Engineer: The target is CasD, a CRISPR Cascade complex protein from Actinomycetota: MSKMTVLLLKLAAPLQSWGASSRFTERTTRHEPSKSGVIGLLAAALGRRREDSVDDLAALRFAVRIDQPGSFMRDFQTEHTRKWDSDTRRFVFNESLSLSKRDYLSDAVFVAALEGDEDLLAECAEALHHPAFPLFLGRRSCPPSTQVYLGLVDGPMMEALADIPWQATERHWNYAYRFRGDKPKETVELKVVYEATEEQAACTLSETVRDVPLSFSQLKREYGWRTETTIRMAVKNSFWSSDDGRPASTSIASEHDPFAILEEGSE

The starting binder is a nanobody: EVQLVESGGGLVQAGGSLRLFCAASGFKFRLYDMAWLRQAPGKRREWVALITFDGDTYYADSVKDRFTISRDNAKNTVSLQMNSLKPEDTAIYFCARVFFNKVLLWGQGTQVTVSS

Backbone model:
Amino acid sequence: MSKMTVLLLKLAAPLQSWGASSRFTERTTRHEPSKSGVIGLLAAALGRRREDSVDDLAALRFAVRIDQPGSFMRDFQTEHTRKWDSDTRRFVFNESLSLSKRDYLSDAVFVAALEGDEDLLAECAEALHHPAFPLFLGRRSCPPSTQVYLGLVDGPMMEALADIPWQATERHWNYAYRFRGDKPKETVELKVVYEATEEQAACTLSETVRDVPLSFSQLKREYGWRTETTIRMAVKNSFWSSDDGRPASTSIASEHDPFAILEEGSE
Amino acid sequence: EVQLVESGGGLVQAGGSLRLFCAASGFKFRLYDMAWLRQAPGKRREWVALITFDGDTYYADSVKDRFTISRDNAKNTVSLQMNSLKPEDTAIYFCARVFFNKVLLWGQGTQVTVSS
């Protein structure tokens, strides 16, 4: 039996969409990545087709930290097919086919954690370096803007998440600091939504969501239920500088810069 | 068995060079960030250089432009090329597997002594 391991992912893009429900032409999004969405991302990296089993991936425990919540954006799109145009003798877009609403998260950054079998998670980590299929943060219009793989460490996943400094963009920090006048702090407090065990759910305020992927098949898409709970977590402010006790907008956090947080004598 | 084994330390005159090696075994080396740290007599451990899983490098100011960290994923090794050595570089040098601000695994260390 392999020891418990945590795979850590950075989910950052100008647009993301993590399906919550779909009815006719309306496609909504969660405020953060869904387990089913992240499992779908891993399945794509591994080269699994929609009819392939994801039971091993679905058994992983899931958490997501909200580093930059972004903004809701609703986009109206005309659903297009090609139609034969007898005048030009070629296929063209059918502009008036239908109108649909698509919800997106704009300028969001998340850190996801998956906890479980070491060999499975190492396979996922390797696949993320050379994905078999293109990776998307929900919809195909939402490719990641940065590398998705952050790291592979021992559990528990909440400690692993706490070790990652704030992953917000420099633009987000500059806006909060320079234009809103937020007081800079050495740490920031971030929301974490995690998949609760039955024991945790009995002791905390929690919600049940339909988000365990049982099948991605187009003929029989199925999702099971899981319980999730929210906590707040303090992490290091990657933009904080100790030079004079205030951050410099040019001192700089890298999205994967371990040097900014490496502490001498940390043991 | 998971382990890091350093080699290449020794005695060298100021201005000289040494190359340290770290052999990793028992884990999937290519997935991890690796680092060199050092501890001089009577001082706290300090980091020296870091190389990420995908090859980006970072250096302490005191060694920048003199030391070069590299990795060979095929051989599961990390090396540290140390040039223009100074007496203040005298220390025990440790190879480490790291994750952000944490050392996940320490090597045994190898002594580097730079004589004036």

Where does it sit?

Analyst: Its CDR1 loop meets the target helix carrying Ala122 and Glu126, while CDR3 covers target Leu8, Val153, Asp163 and Ile164. CDR2 reaches target Gln147 and Tyr149 and, with the framework, the stretch around target Phe259. Numbering is sequential along each chain, not an antibody scheme. All structures and binding outcomes here are computed, with none measured experimentally.

Engineer: The first candidate has serine in place of Asn101 and glutamine in place of Leu104. Is it a tighter or looser binder?

Analyst: Asn101 grazes several target residues, including Leu262, and Leu104 brushes target Val153. The prediction is tighter, making this the running best. Ser101 rests on target Leu262, Gln104 hydrogen-bonds to the backbone of target Leu152, and binder Leu31 also reaches Leu152. The hydrogen bond may help, though neither substitution is tested alone.

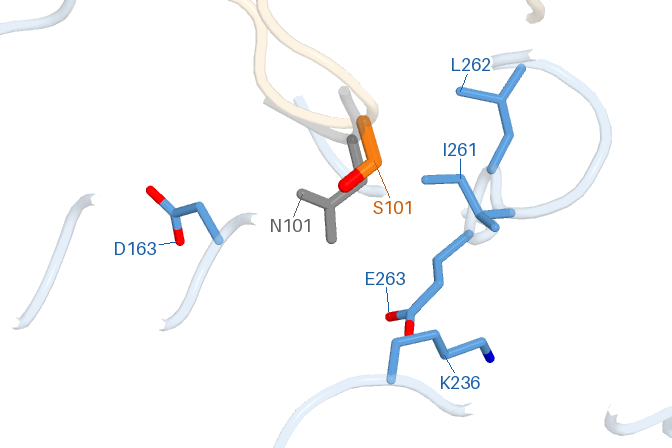
Serine (orange) in place of Asn101 (gray), with target residues including Asp163 and Leu262 in blue. The close-ups each come from a single predicted structure, whose polar contacts are dashed; the discussion ignores those that don't recur across predictions.

Engineer: With glycine in place of Phe99 and leucine in place of Phe100, should we expect improvement?

Analyst: Phe99 lies against target Leu8, Gly151, Val153 and Ile164, and Phe100 against target Ile164, Pro165 and His256. No, expect a steep decline. No reliable pose emerges, plausibly because removing both rings leaves this hydrophobic patch poorly covered.

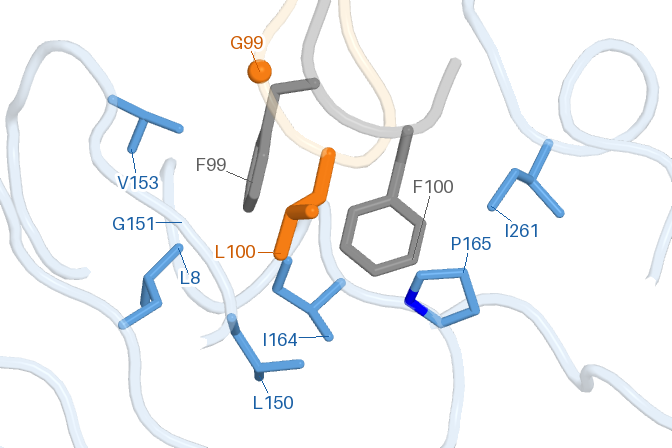
Glycine and leucine in place of Phe99 and Phe100, with target Leu8, Val153 and Ile164.

Engineer: Would binding be better or worse with valine in place of Leu50?

Analyst: Leu50 touches target Pro258 and Phe259. Predicted binding is better, so valine carries forward. It has no lasting target contact, and binder Leu31 loses target Ala122 and Leu152, so the contacts don't explain the gain.

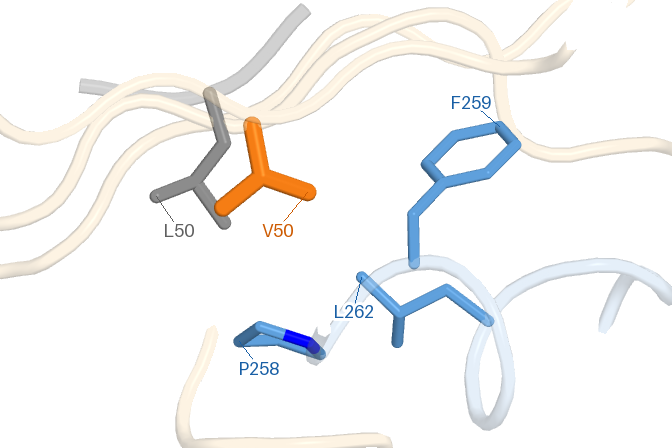
Valine in place of Leu50, with target Pro258, Phe259 and Leu262.

Engineer: Does alanine in place of Tyr59, with leucine in place of Phe99, tighten or loosen binding?

Analyst: Tyr59 only skims target Phe259, while Phe99 covers the hydrophobic patch. Modelled binding is far looser, with no dependable pose. Leucine may be a poor stand-in for a flat ring, but losing Tyr59 could also matter.

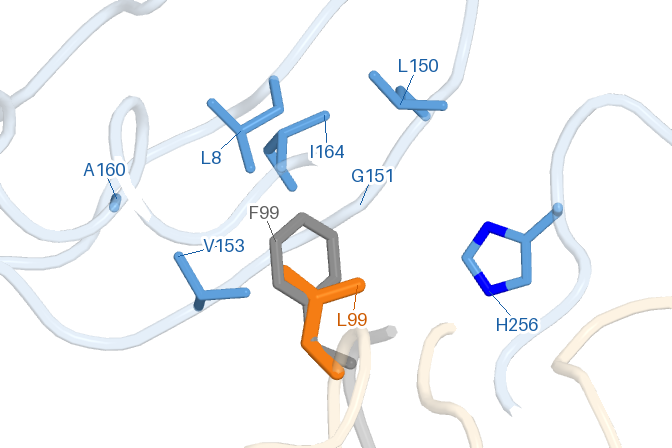
Leucine in place of Phe99, with target Leu8, Val153 and Ile164.

Engineer: Should arginine in place of Lys28 and lysine in place of Val50 improve the binder?

Analyst: Lys28 forms a salt bridge with target Glu126, and Val50 has no regular partner. No, expect no meaningful change, so neither is kept. Arg28 lies on target Ala122 without the bridge, and Lys50 stays unengaged. Elsewhere, binder Phe100 and Trp106 gain contacts while Tyr58 loses one, so the changes may cancel.

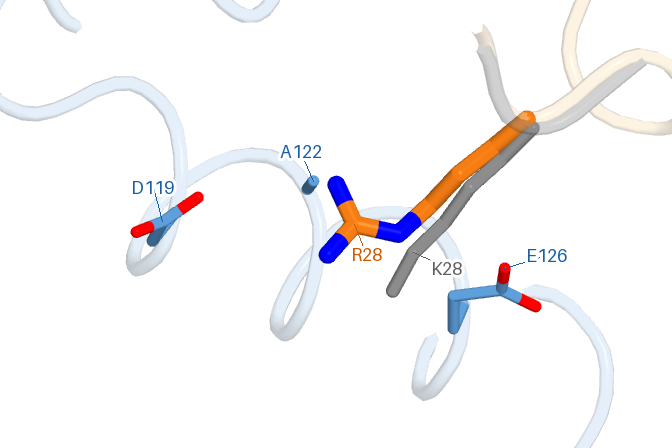
Arginine in place of Lys28, with target Asp119, Ala122 and Glu126.

Engineer: Is binding better or worse with glycine in place of Tyr32 and proline in place of Phe99?

Analyst: Tyr32 leans on target Leu152, and Phe99 on the neighboring patch. Much worse, the prediction says, and the binder's placement is uncertain. Both rings disappear, and flexible glycine and constrained proline could also distort the loops.

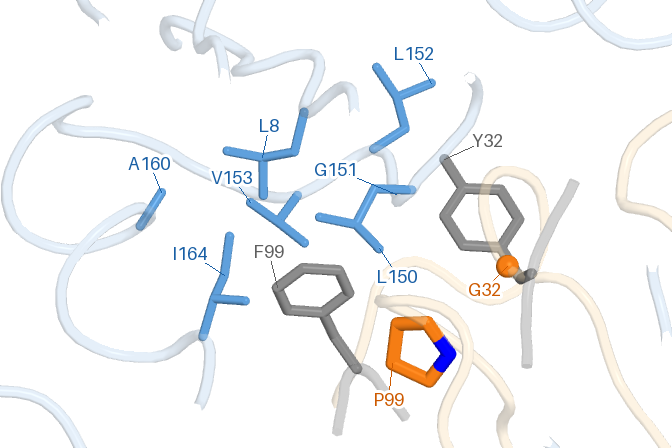
Glycine and proline in place of Tyr32 and Phe99, with target Leu152, Val153 and Ile164.

Engineer: Take isoleucine in place of Phe99 and leucine in place of Phe100. Tighter or looser?

Analyst: The rings span the target patch from Leu8 to Pro165. Computed binding is far looser, without a settled pose. Both replacements are hydrophobic, which suggests that size or aromatic shape matters at one or both positions.

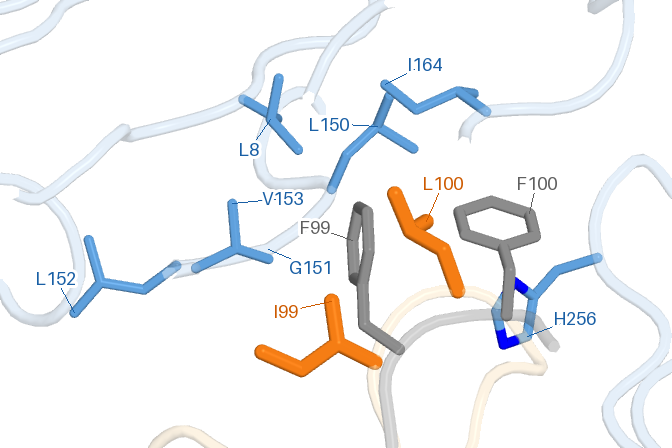
Isoleucine and leucine in place of Phe99 and Phe100, with target Leu8, Val153 and Ile164.

Engineer: If we introduce asparagine in place of Asp33 and arginine in place of Lys102, should the binder improve?

Analyst: Asp33 has no consistent target contact, and Lys102 pairs with target Asp163. Yes, improvement is expected, and this becomes the running best. Asn33 stays unengaged, but Arg102 keeps the salt bridge, touches target Val153 and hydrogen-bonds to the backbone of target Asp154. Binder Phe99, Phe100 and Gln104 add packing. Arginine's broad charged group can serve several partners, which may help, as might removing the charge at 33.

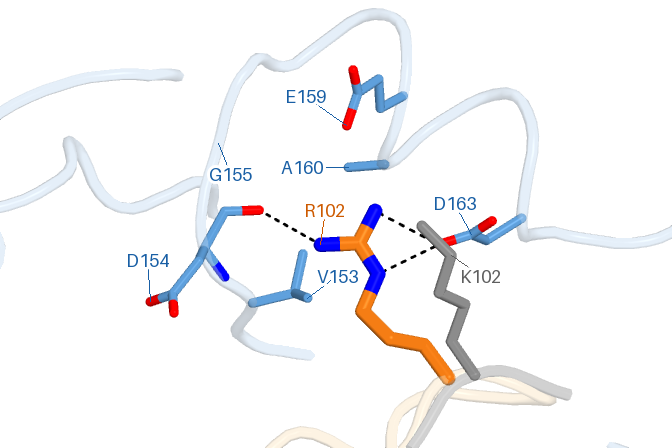
Arginine in place of Lys102, with target Val153, Asp154 and Asp163.

Engineer: Would it bind better or worse with tryptophan in place of Tyr32 and valine in place of Asn33?

Analyst: Tyr32 contacts target Leu152, while Asn33 lacks a partner. Predicted binding is far worse. Trp32 reaches target Leu152 and Val153, Val33 adds no contact, and binder Phe53 leaves target His129 and Gln147. The bulkier ring may disturb the fit, but other contacts are gained, so the cause is unclear.

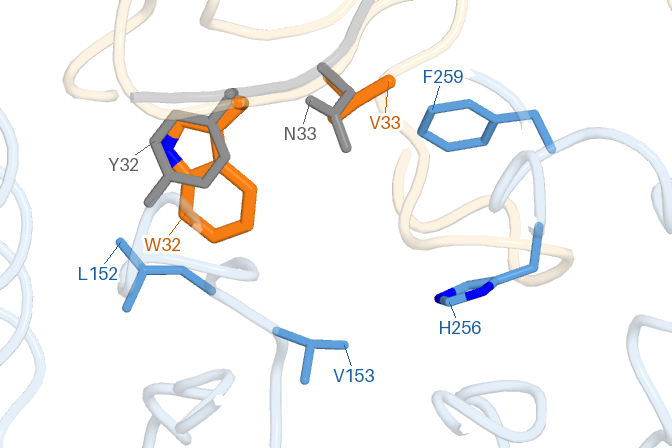
Tryptophan and valine in place of Tyr32 and Asn33, with target Leu152 and Val153.

Engineer: Is a candidate with phenylalanine in place of Tyr32 and glycine in place of Ser101 tighter or looser?

Analyst: Tyr32 sits on target Leu152, and Ser101 now on target Ile261. Looser, by prediction. Phe32 keeps its contact, Gly101 merely grazes target Pro258, and binder Tyr58, Phe99 and Arg102 lose some packing. Glycine may slacken CDR3, though the missing tyrosine hydroxyl could contribute.

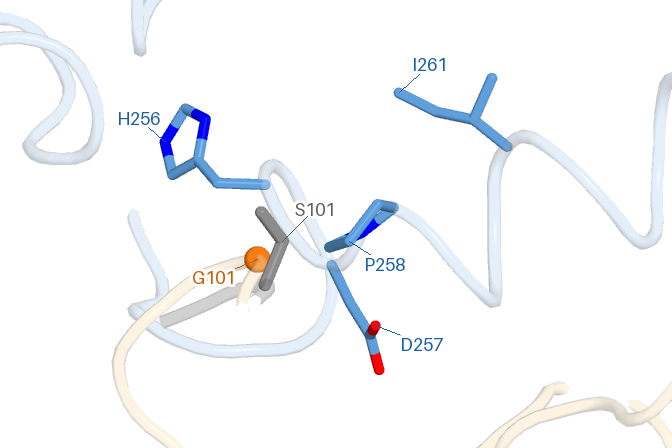
Glycine in place of Ser101, with target Pro258 and Ile261.

Engineer: Should we expect a gain from arginine in place of both Lys28 and Asn33?

Analyst: Lys28 bridges to target Glu126, and Asn33 remains unengaged. Yes, a gain is expected, and both carry forward. Arg28 holds the bridge and adds target Ala122, while Arg33 hydrogen-bonds to the backbone of target Leu150. Binder Asp54 bonds to target Gln147, although Arg102 loses its backbone bond. Longer reach at 33 is a plausible reason, but the two effects aren't separated.

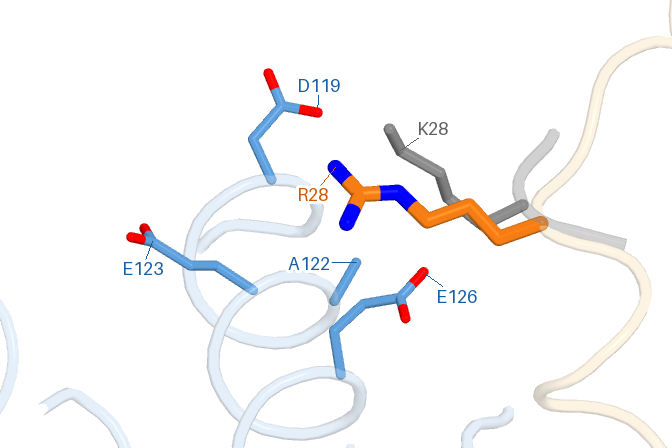
Arginine in place of Lys28, with target Ala122, Glu123 and Glu126.

Engineer: Better or worse with serine in place of Arg28?

Analyst: Arg28 lies along target Ala122 and pairs with Glu126. Modelled binding is worse. Ser28 scarcely reaches that glutamate, and binder Asp54 loses its hydrogen bond. Short, neutral serine probably cannot engage this acidic helix as lysine or arginine can.

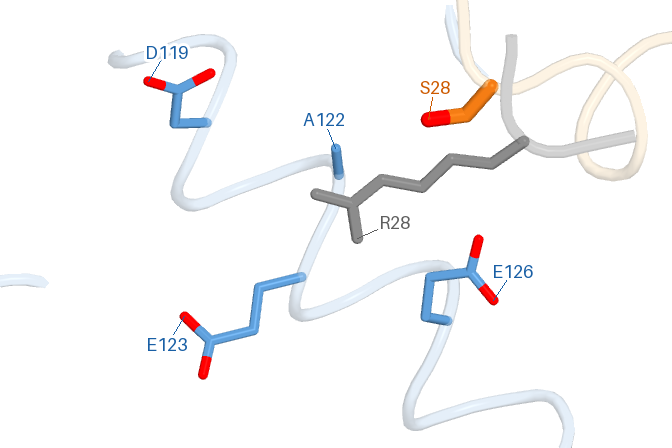
Serine in place of Arg28, with target Ala122 and Glu126.

Engineer: Relative to the running best, is isoleucine in place of Thr52 with arginine in place of Phe99 tighter or looser?

Analyst: Thr52 makes no persistent contact, while Phe99's patch now includes target Ala160 and Asp163. The prediction is much looser. The pose shifts and Ile52 stays unengaged. Arg99 forms a salt bridge with target Asp163 but gives up Leu8, Gly151, Ala160 and Ile164. A charge pair apparently cannot repay that lost packing, though Ile52 may share the blame.

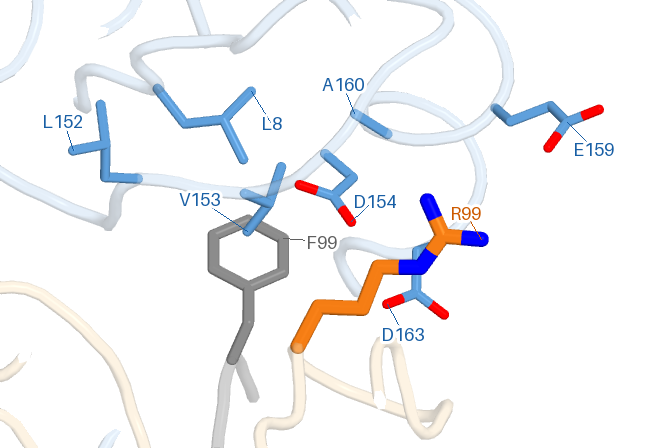
Arginine in place of Phe99, with target Leu8, Val153 and Asp163.

Engineer: Would valine in place of Tyr32 and phenylalanine in place of Tyr59 bring improvement?

Analyst: Tyr32 rests on target Leu152, and Tyr59 has no stable contact. No, expect a large decline. Val32 loses the contact, Phe59 just brushes target Phe259, and binder Arg28 trades target Glu126 for Glu118 and Asp119. Valine may be too short to keep CDR1 seated, though it isn't tested alone.

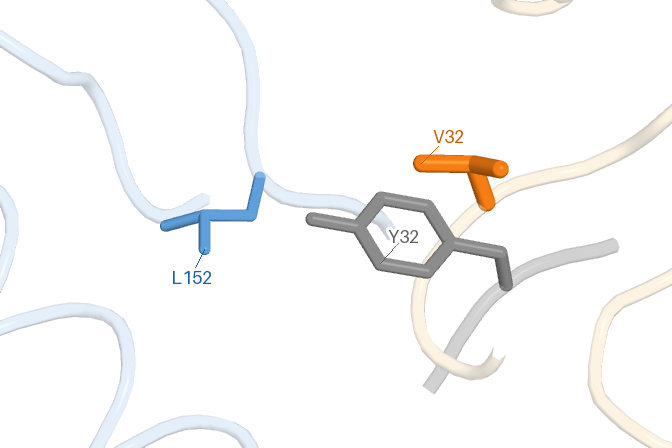
Valine in place of Tyr32, with target Leu152.

Engineer: Would binding be better or worse with phenylalanine in place of Leu31?

Analyst: Leu31 nestles among target Ala125, Glu126 and Leu152, its backbone hydrogen-bonded to target Tyr149. Computed binding is far worse. Phe31 keeps those contacts and adds target Ala122, but binder Arg28 switches from target Glu126 to Asp119, and Phe53 from target Gln147 to His129. The larger ring seems to displace its neighbors.

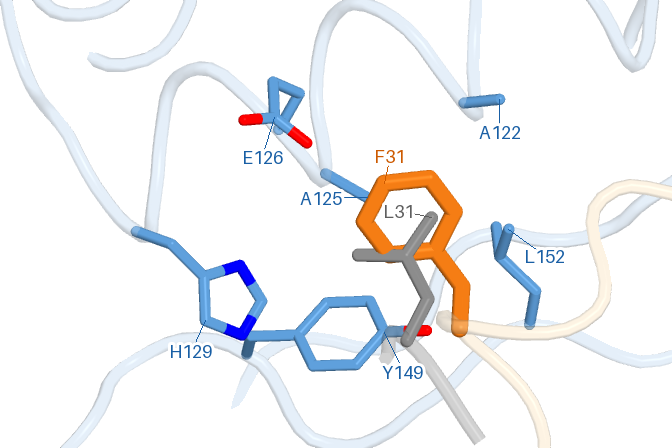
Phenylalanine in place of Leu31, with target Ala125, Glu126, Tyr149 and Leu152.

Engineer: Which design is best overall?

Analyst: The eleventh candidate: EVQLVESGGGLVQAGGSLRLFCAASGFRFRLYRMAWLRQAPGKRREWVAVITFDGDTYYADSVKDRFTISRDNAKNTVSLQMNSLKPEDTAIYFCARVFFSRVQLWGQGTQVTVSS

It carries Arg28, Arg33, Val50, Ser101, Arg102 and Gln104, and is predicted to bind far better than the start, with a confidently modelled interface.

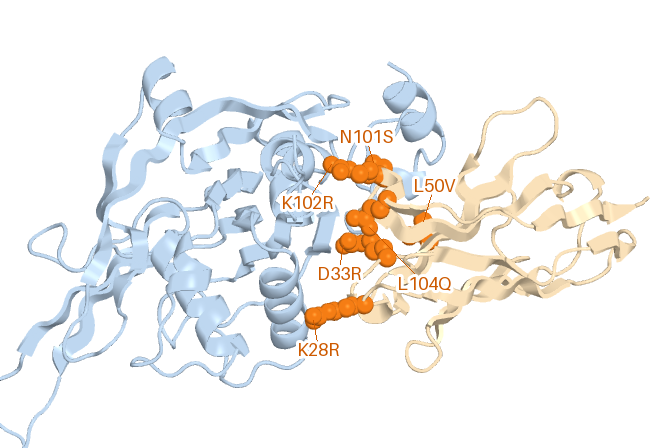
The final complex, with the target pale blue, the binder pale orange and substituted side chains as orange spheres.

Engineer: What does this target want from a binder?

Analyst: The predictions favor phenylalanines at binder positions 99 and 100 over the hydrophobic patch, with Leu31 and Tyr32 against target Leu152. Every candidate altering 32, 99 or 100 declines, though each carries two substitutions.

Around that core, they favor long polar side chains: Arg28 and Arg102 for target Glu126 and Asp163, and Arg33 and Gln104 for the target strand's backbone at Leu150 and Leu152. At binder position 50, valine is preferred to leucine.

They argue against a bulky ring at 31, a short side chain at 28, and trading the core aromatics for aliphatic or charged residues, even when a new salt bridge appears.